# Review of antibody Fv variants against a Fido domain-containing protein

The starting design was an antibody Fv that sat against the C-terminal helix and neighbouring strands of its target, a Fido domain-containing protein from Bacillales. All structures and binding changes described here were predicted by computation, and none was observed experimentally.

Target: MTRFLTEKEIIFLNALLIEKYTPGEQKGVKSPELLNSAVNRPKQSAFGQDAYPTLWLKAAALYASLCQNHPFHNANKRTGFAAMKQFLWLNGYRFAASEKEAEDYTVKVVTDKPSIEEIAMWIERWAEKR

Starting design: VH: QVQLQESGPGLVKPSETLSLTCTVSGFSVTDYKLHWVRQAPGKGLEWLGVIYSTGSTDYNTPFTSRLTISVDTSKNQFSLKLSSVTAADTAVYYCARNEDVALLHWGQGTLVTVSS VL: EIVLTQSPDFQSVTPKEKVTITCRASQSVGDSLHWYQQKPDQSPKLLIKHASESASGIPSRFSGSGSGTDFTLTINSLEAEDAATYYCQQYHSYPPTFGQGTKLEIK

The two are predicted to dock like this:
Amino acid sequence: MTRFLTEKEIIFLNALLIEKYTPGEQKGVKSPELLNSAVNRPKQSAFGQDAYPTLWLKAAALYASLCQNHPFHNANKRTGFAAMKQFLWLNGYRFAASEKEAEDYTVKVVTDKPSIEEIAMWIERWAEKR
Amino acid sequence: QVQLQESGPGLVKPSETLSLTCTVSGFSVTDYKLHWVRQAPGKGLEWLGVIYSTGSTDYNTPFTSRLTISVDTSKNQFSLKLSSVTAADTAVYYCARNEDVALLHWGQGTLVTVSS
Amino acid sequence: EIVLTQSPDFQSVTPKEKVTITCRASQSVGDSLHWYQQKPDQSPKLLIKHASESASGIPSRFSGSGSGTDFTLTINSLEAEDAATYYCQQYHSYPPTFGQGTKLEIK
Repeated sequence: MTRFLTEKEIIFLNALLIEKYTPGEQKGVKSPELLNSAVNRPKQSAFGQDAYPTLWLKAAALYASLCQNHPFHNANKRTGFAAMKQFLWLNGYRFAASEKEAEDYTVKVVTDKPSIEEIAMWIERWAEKR
Repeated sequence: QVQLQESGPGLVKPSETLSLTCTVSGFSVTDYKLHWVRQAPGKGLEWLGVIYSTGSTDYNTPFTSRLTISVDTSKNQFSLKLSSVTAADTAVYYCARNEDVALLHWGQGTLVTVSS
Repeated sequence: EIVLTQSPDFQSVTPKEKVTITCRASQSVGDSLHWYQQKPDQSPKLLIKHASESASGIPSRFSGSGSGTDFTLTINSLEAEDAATYYCQQYHSYPPTFGQGTKLEIK
């Protein structure tokens, strides 16, 4: 049974990351509609079939939506990455990529906009059962 | 007790396909990422590729056209096929399972010789 | 890909001495560098993970240090059973790569 992150949990991550890395930047939600969309994207289904049937696809959908669609005033990339890591952790996996690898790929998610399938493969590559 | 054991023919002719099986116990092949690593005689270790719990794979670049890693869940095994082999493919082949991004669990290795 | 260069390639050592082996990465790997021991006709055995964390069951005479591009494996008070080839390995970037190995022999 998949444990999904709530909007409140992701808002909390945004605030923590701003405090840690960019204190002084405006915290919080810029677009509640985009945040709601990102949080619910991993849960989407059509005709009784999950749109994102694997844990990796669900993580990728959340990660890409937060990084690309900018629901927060600041730290959208950091928040998207942290939310993806937290989602994996709550579902039995730690994300084991180096900081450099993760930073570079997160930039690629925003600039190159790889498919959700490509992102899911990258996530699975670095996920380790805990 | 986590255990991995390689098996397969010790001699393969040039241009043919090298085929090895890793039989595992103490865990399910569907729960972990599983690697193949080889070591040519007198040489260092070379990572070949990995199969993920979903059945997806990643291969080291020189091998992308020749290497297939697959899983047989009913036998709790995963396998390696390397096509179009040459003498340069002579090596000890190891299967391994990573734990915390390190390769903690290794098989004993099996020597495969490519010779006419 | 990231190239790991070990030094020395070979060292003849006396029991009870302190031995150091170095590994230099062609670009930063953070702390994602691991050390393996391989005895003749055996599979590699993990000694150190994440540059400095001992694997379970590894004697305390083995220690690792370093970050970024420069790493050291240290054997304090070498024992005869430590005669082996030692490899560093990075898993910072894909593909994972190994150093060329350092062979230790007993004098």

Numbering is sequential along each chain. Antibody residues are marked heavy or light, and unmarked residues belong to the target.

In CDR-H1, heavy D31 paired with K129, while heavy K33 reached E128 and the backbone of R125 and A127. In CDR-H2, heavy Y52, heavy T54 and heavy D58 covered the helical E124 and R125. CDR-H3 met R94, A96 and E128, and CDR-L3 lay against S98, K100, R125 and W126.

## Heavy Y52->G / light Y91->F

Predicted binding was essentially unchanged, so the start remained the current lead. Glycine gave up the tyrosine's packing on E124 and R125, while light F91 still rested on W126. New hydrogen bonds from heavy S53 and heavy S56 to E124 may have compensated for the missing ring.

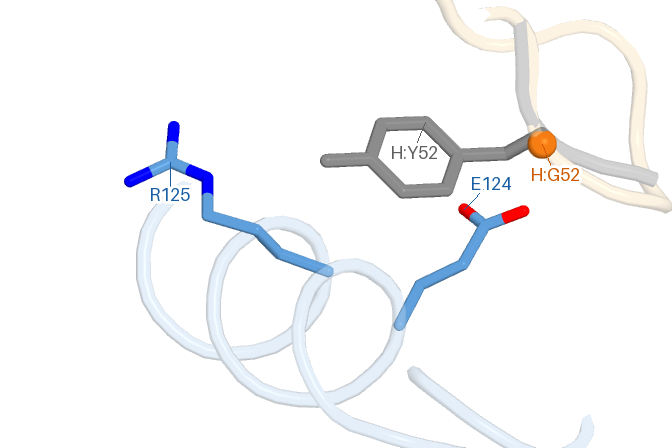
Heavy Y52->G beside target E124 and R125, with the old side chain gray, the new one orange and target residues blue. Throughout, dashed lines are the polar contacts of just the one model drawn; the text counts only contacts that most of the models share.

## Heavy N98->H / heavy D100->T

This pair brought a large predicted loss. In the lead, heavy N98 hydrogen-bonded to E128 and heavy D100 formed a salt bridge with R94. The variant could not be placed reliably, so disruption of these strand contacts was only a plausible cause.

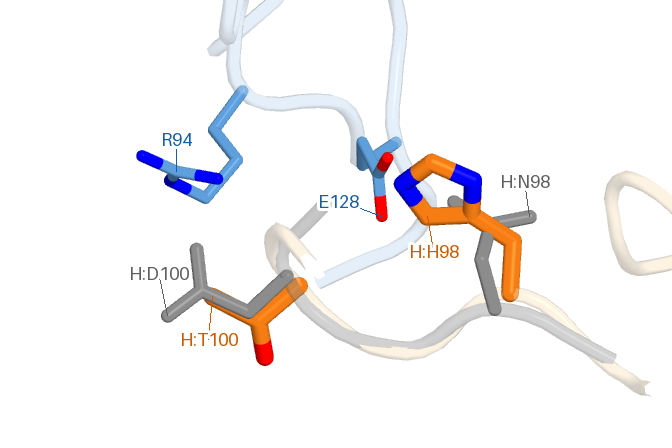
Heavy N98->H / heavy D100->T, laid onto the earlier design's pose, with target R94 and E128.

## Heavy S53->T / heavy T54->K

The design showed a predicted loss. Heavy S53 had only grazed the helices, but heavy T54 had packed against W56 and hydrogen-bonded to E124. Lysine may have been too long for that spot, though the pose was uncertain and the changes were not separated.

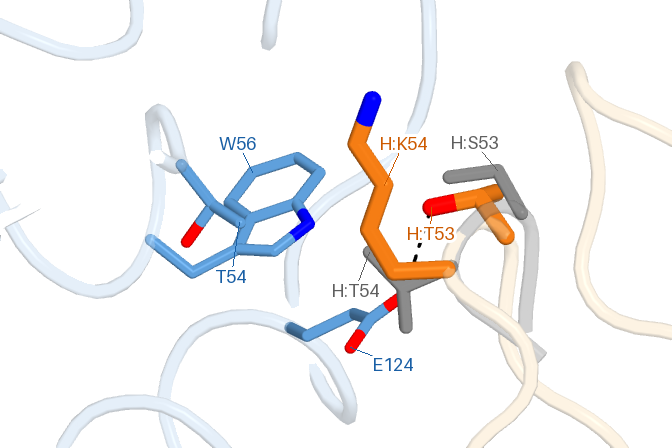
Heavy S53->T / heavy T54->K near target T54, W56 and E124.

## Heavy T54->R

A large predicted loss followed, and no dependable pose emerged. Although arginine complements the charge of E124, the result suggested that a short hydroxyl side chain suited the space beside W56 better.

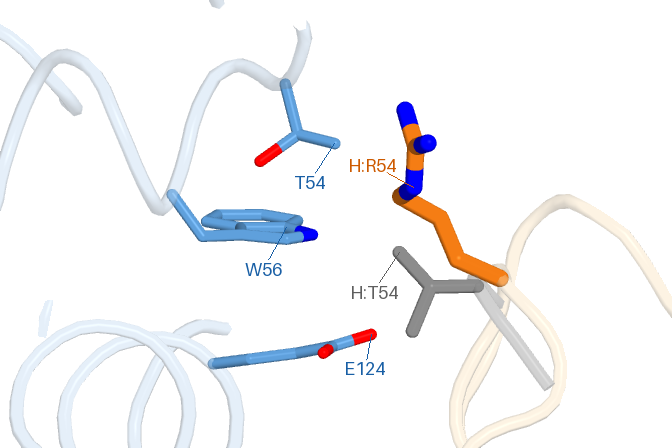
Heavy T54->R near target T54, W56 and E124.

## Heavy V101->K

This change gave a predicted gain and became the current lead. Valine had packed on A96 and made a backbone hydrogen bond to E128. Lysine kept the packing, reached W126 and hydrogen-bonded to the A96 backbone instead. Its hydrocarbon stem and amine tip probably suited a site offering both nonpolar surface and a loop carbonyl. Heavy S53 also gained hydrogen bonds to E124.

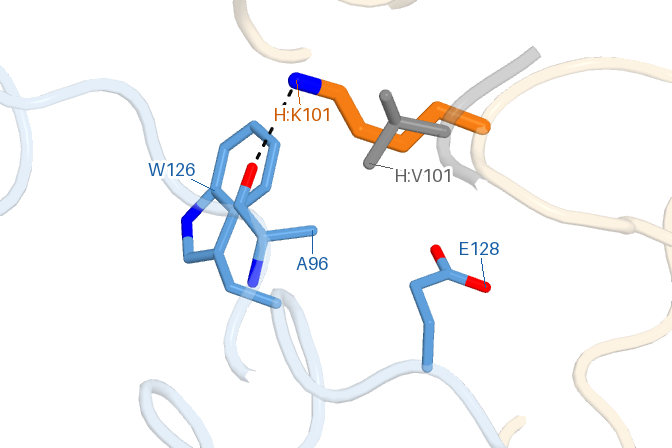
Heavy V101->K with target A96, W126 and E128.

## Heavy N98->E / light Y94->K

Together these produced a large predicted loss. Heavy N98 had bonded to E128, and light Y94 had lain against R125 and W126. Each replacement could have put like charges together, but with no trustworthy pose, repulsion remained an inference.

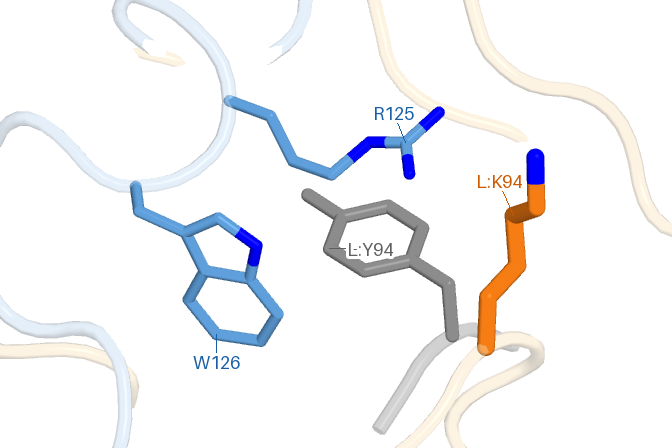
Light Y94->K, superimposed on the earlier design's pose, with target R125 and W126.

## Heavy Y32->R / heavy T54->S

The result was a predicted gain, and both changes were carried forward. Heavy S54 preserved the threonine's hydrogen bonds to E124 while shedding its packing there. Heavy R32 replaced a marginal contact with a positive charge near K129, which would normally be unfavorable. The contacts did not explain the gain, and neither change could be credited alone.

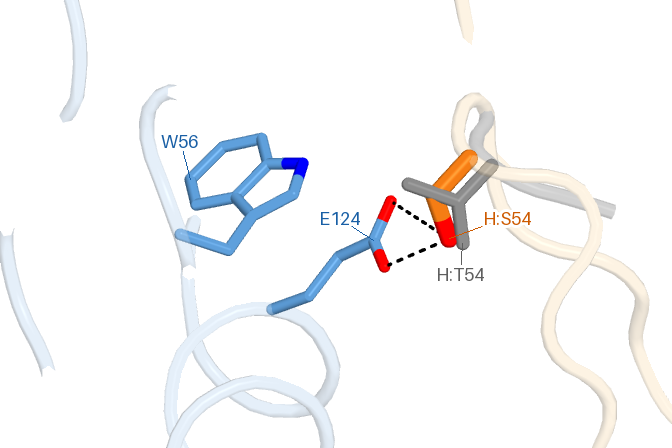
Heavy T54->S with target W56 and E124.

## Heavy K101->R

Arginine led to a predicted loss, so lysine stayed. Both bonded to the A96 backbone, but arginine packed on A96 and W126 in place of the lead's contacts with E128. Light H92 also lost its packing on S98. The broader guanidinium group may have fitted less comfortably despite carrying the same charge.

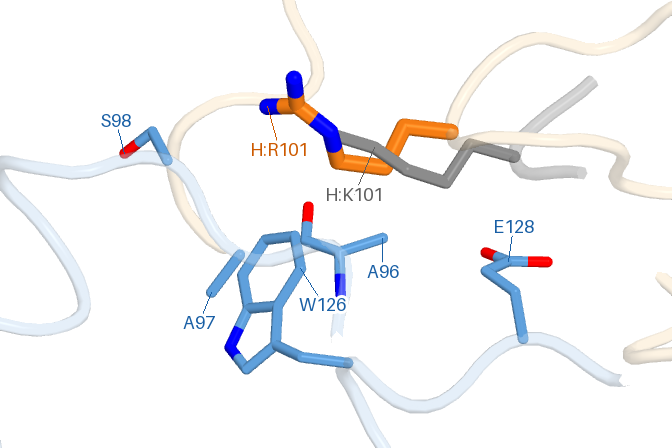
Heavy K101->R among target A96, S98, W126 and E128.

## Heavy N98->R

This design was predicted to bind about as well as the current lead and was not adopted. Arginine replaced the hydrogen bond to E128 with a salt bridge and reached the R125 backbone. Heavy K33 lost those same interactions and engaged E124, suggesting that one cation had simply taken over from another.

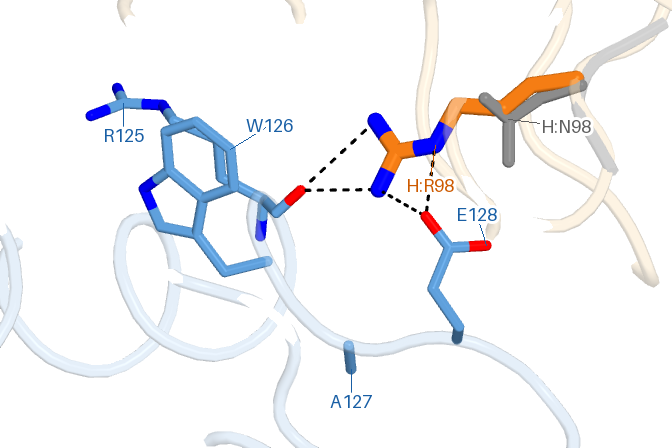
Heavy N98->R with target R125, W126, A127 and E128.

## Heavy Y52->W

Enlarging the ring caused a large predicted loss. Tryptophan lay on E124 and R125 as tyrosine had, and heavy K33 gained contacts with both, so the contacts offered no clear explanation. Given the earlier tolerance of glycine, extra bulk may have mattered more here than lost packing.

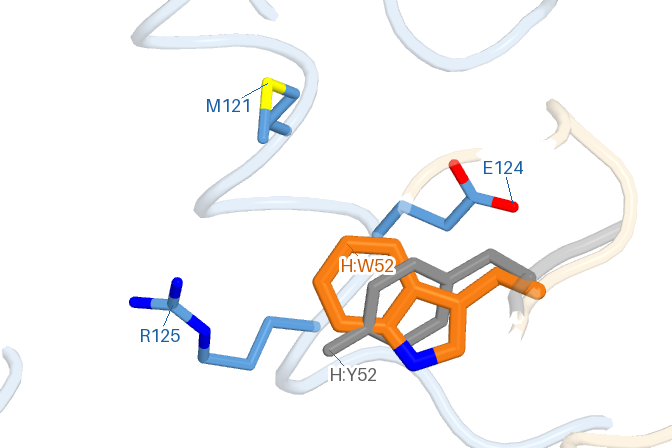
Heavy Y52->W with target M121, E124 and R125.

## Light H92->N

A predicted gain made this design the current lead. Histidine had packed against the loop residue S98, whereas asparagine only brushed S98 and W126. No new bond accounted for the improvement, although a smaller polar residue may have been easier to accommodate.

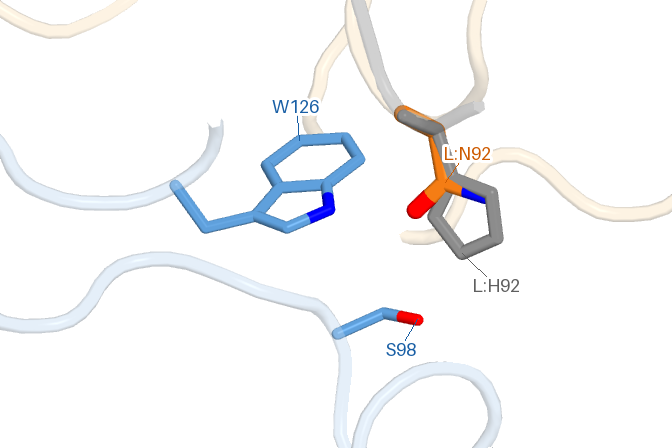
Light H92->N with target S98 and W126.

## Heavy D58->E

The prediction hardly moved, and aspartate was retained. Glutamate kept the salt bridge to R125, while heavy S56 picked up packing on M121. The flexible target arginine could apparently meet an acid of either length.

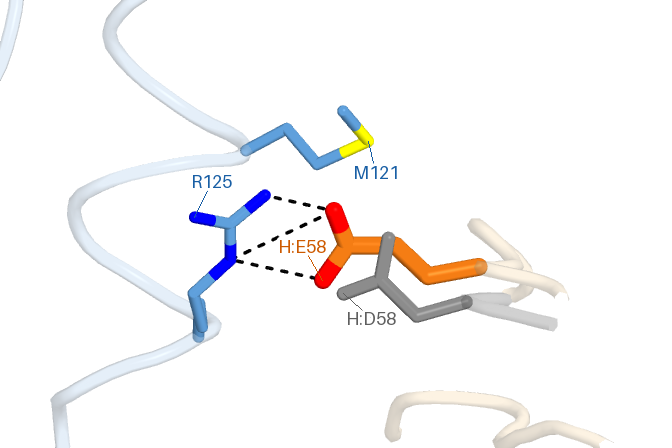
Heavy D58->E with target M121 and R125.

## Heavy D100->K

Reversing the charge resulted in a predicted loss. The backbone hydrogen bond to E128 survived, but the salt bridge to R94 disappeared. Lysine cannot accept a hydrogen bond from arginine, so leaving R94 without that partner was the likely cost.

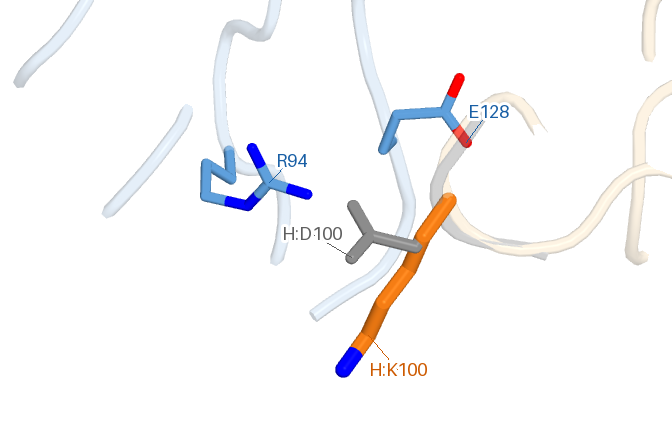
Heavy D100->K with target R94 and E128.

## Heavy S54->K / heavy S56->H

These changes registered a predicted loss. Heavy H56 packed against M121, which serine had scarcely reached, but heavy K54 forfeited the hydrogen bonds to E124 and only skimmed it and target T54. The lost bonds probably outweighed the new packing, consistent with the other long side chains at heavy position 54.

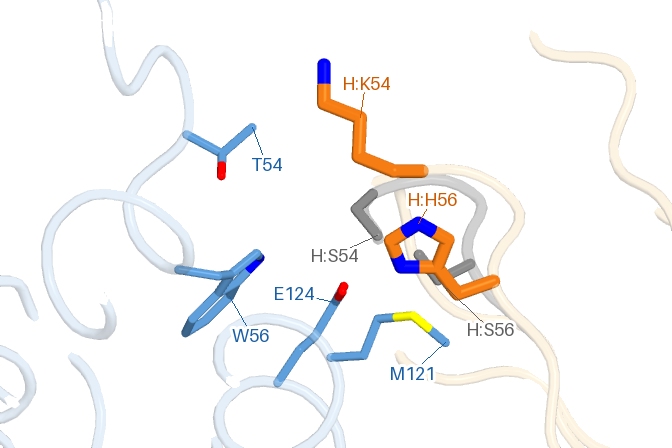
Heavy S54->K / heavy S56->H with target T54, W56, M121 and E124.

## Heavy S54->T / heavy K101->T

The outcome was a large predicted loss. Heavy T101 lost the bond to the A96 backbone and most of lysine's packing on A96, W126 and E128. Heavy T54 packed on W56 and E124 and kept its side-chain hydrogen bond, but both it and heavy S53 lost their backbone bonds to E124. Either change could have contributed, and new light-chain contacts with S98 and W126 evidently did not compensate.

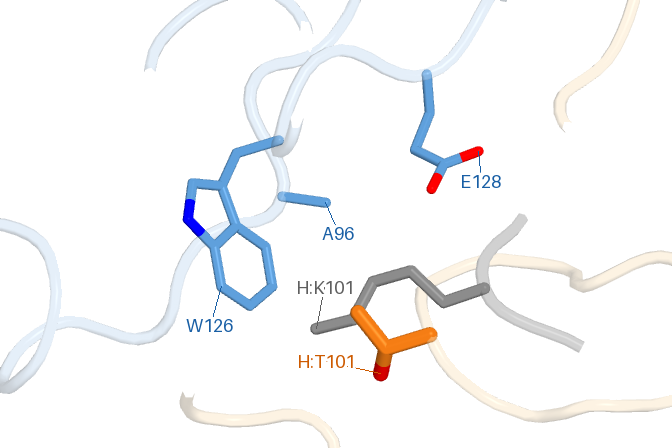
Heavy K101->T with target A96, W126 and E128.

## Heavy D100->Q / light Y94->F

This combination yielded a predicted gain and became the current lead. Glutamine exchanged the R94 salt bridge for a hydrogen bond, kept the backbone bond to E128 and added one to the K129 backbone. Light F94 covered R125 and W126 as tyrosine had, while heavy K101 lost its packing on W126. An amide's ability to both donate and accept hydrogen bonds may have helped, though neither change was tested alone.

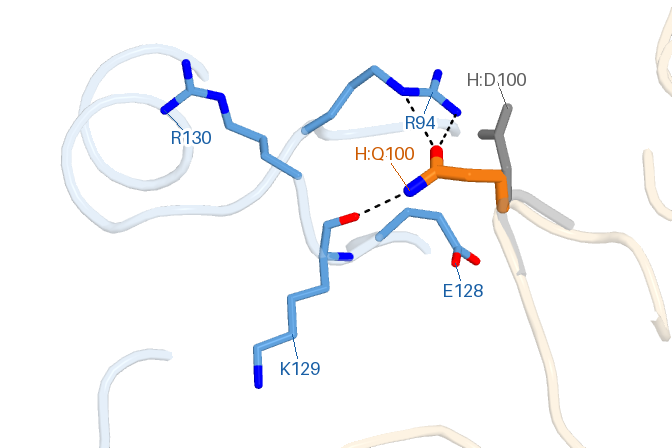
Heavy D100->Q with target R94, E128, K129 and R130.

## The final design and what the target favored

The best design carried heavy Y32->R / heavy T54->S / heavy D100->Q / heavy V101->K / light H92->N / light Y94->F. It showed a large predicted gain over the start, with a confidently modelled interface.

Final design: VH: QVQLQESGPGLVKPSETLSLTCTVSGFSVTDRKLHWVRQAPGKGLEWLGVIYSSGSTDYNTPFTSRLTISVDTSKNQFSLKLSSVTAADTAVYYCARNEQKALLHWGQGTLVTVSS VL: EIVLTQSPDFQSVTPKEKVTITCRASQSVGDSLHWYQQKPDQSPKLLIKHASESASGIPSRFSGSGSGTDFTLTINSLEAEDAATYYCQQYNSFPPTFGQGTKLEIK

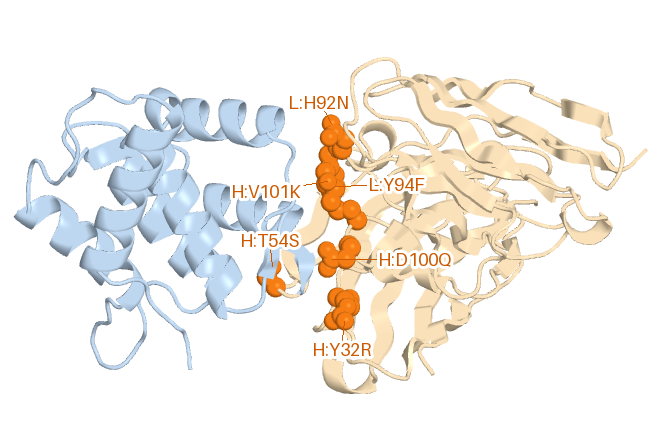
The whole final complex, with the target pale blue, the binder pale orange and side chains that differ from the start as orange spheres.

The predictions favored a binder that followed the target from E124 to K129 with hydrogen bonds to both side chains and backbone. On the helix, this meant a small hydroxyl residue at heavy 54 for E124, an acid at heavy 58 for R125, and aromatic rings at light 91 and light 94 around W126. Along the strands, it meant heavy K33 and a hydrogen-bond donor at heavy 98 for E128, plus an acceptor at heavy 100 long enough to reach R94. At the loop, lysine fared best at heavy 101, and asparagine surpassed histidine at light 92.

The predictions disfavored long cations at heavy 54, tryptophan at heavy 52, lysine at heavy 100 and arginine in place of heavy K101. Less certainly, because they came in paired changes, they also argued against histidine or glutamate at heavy 98, threonine at heavy 100 or heavy 101, and lysine at light 94.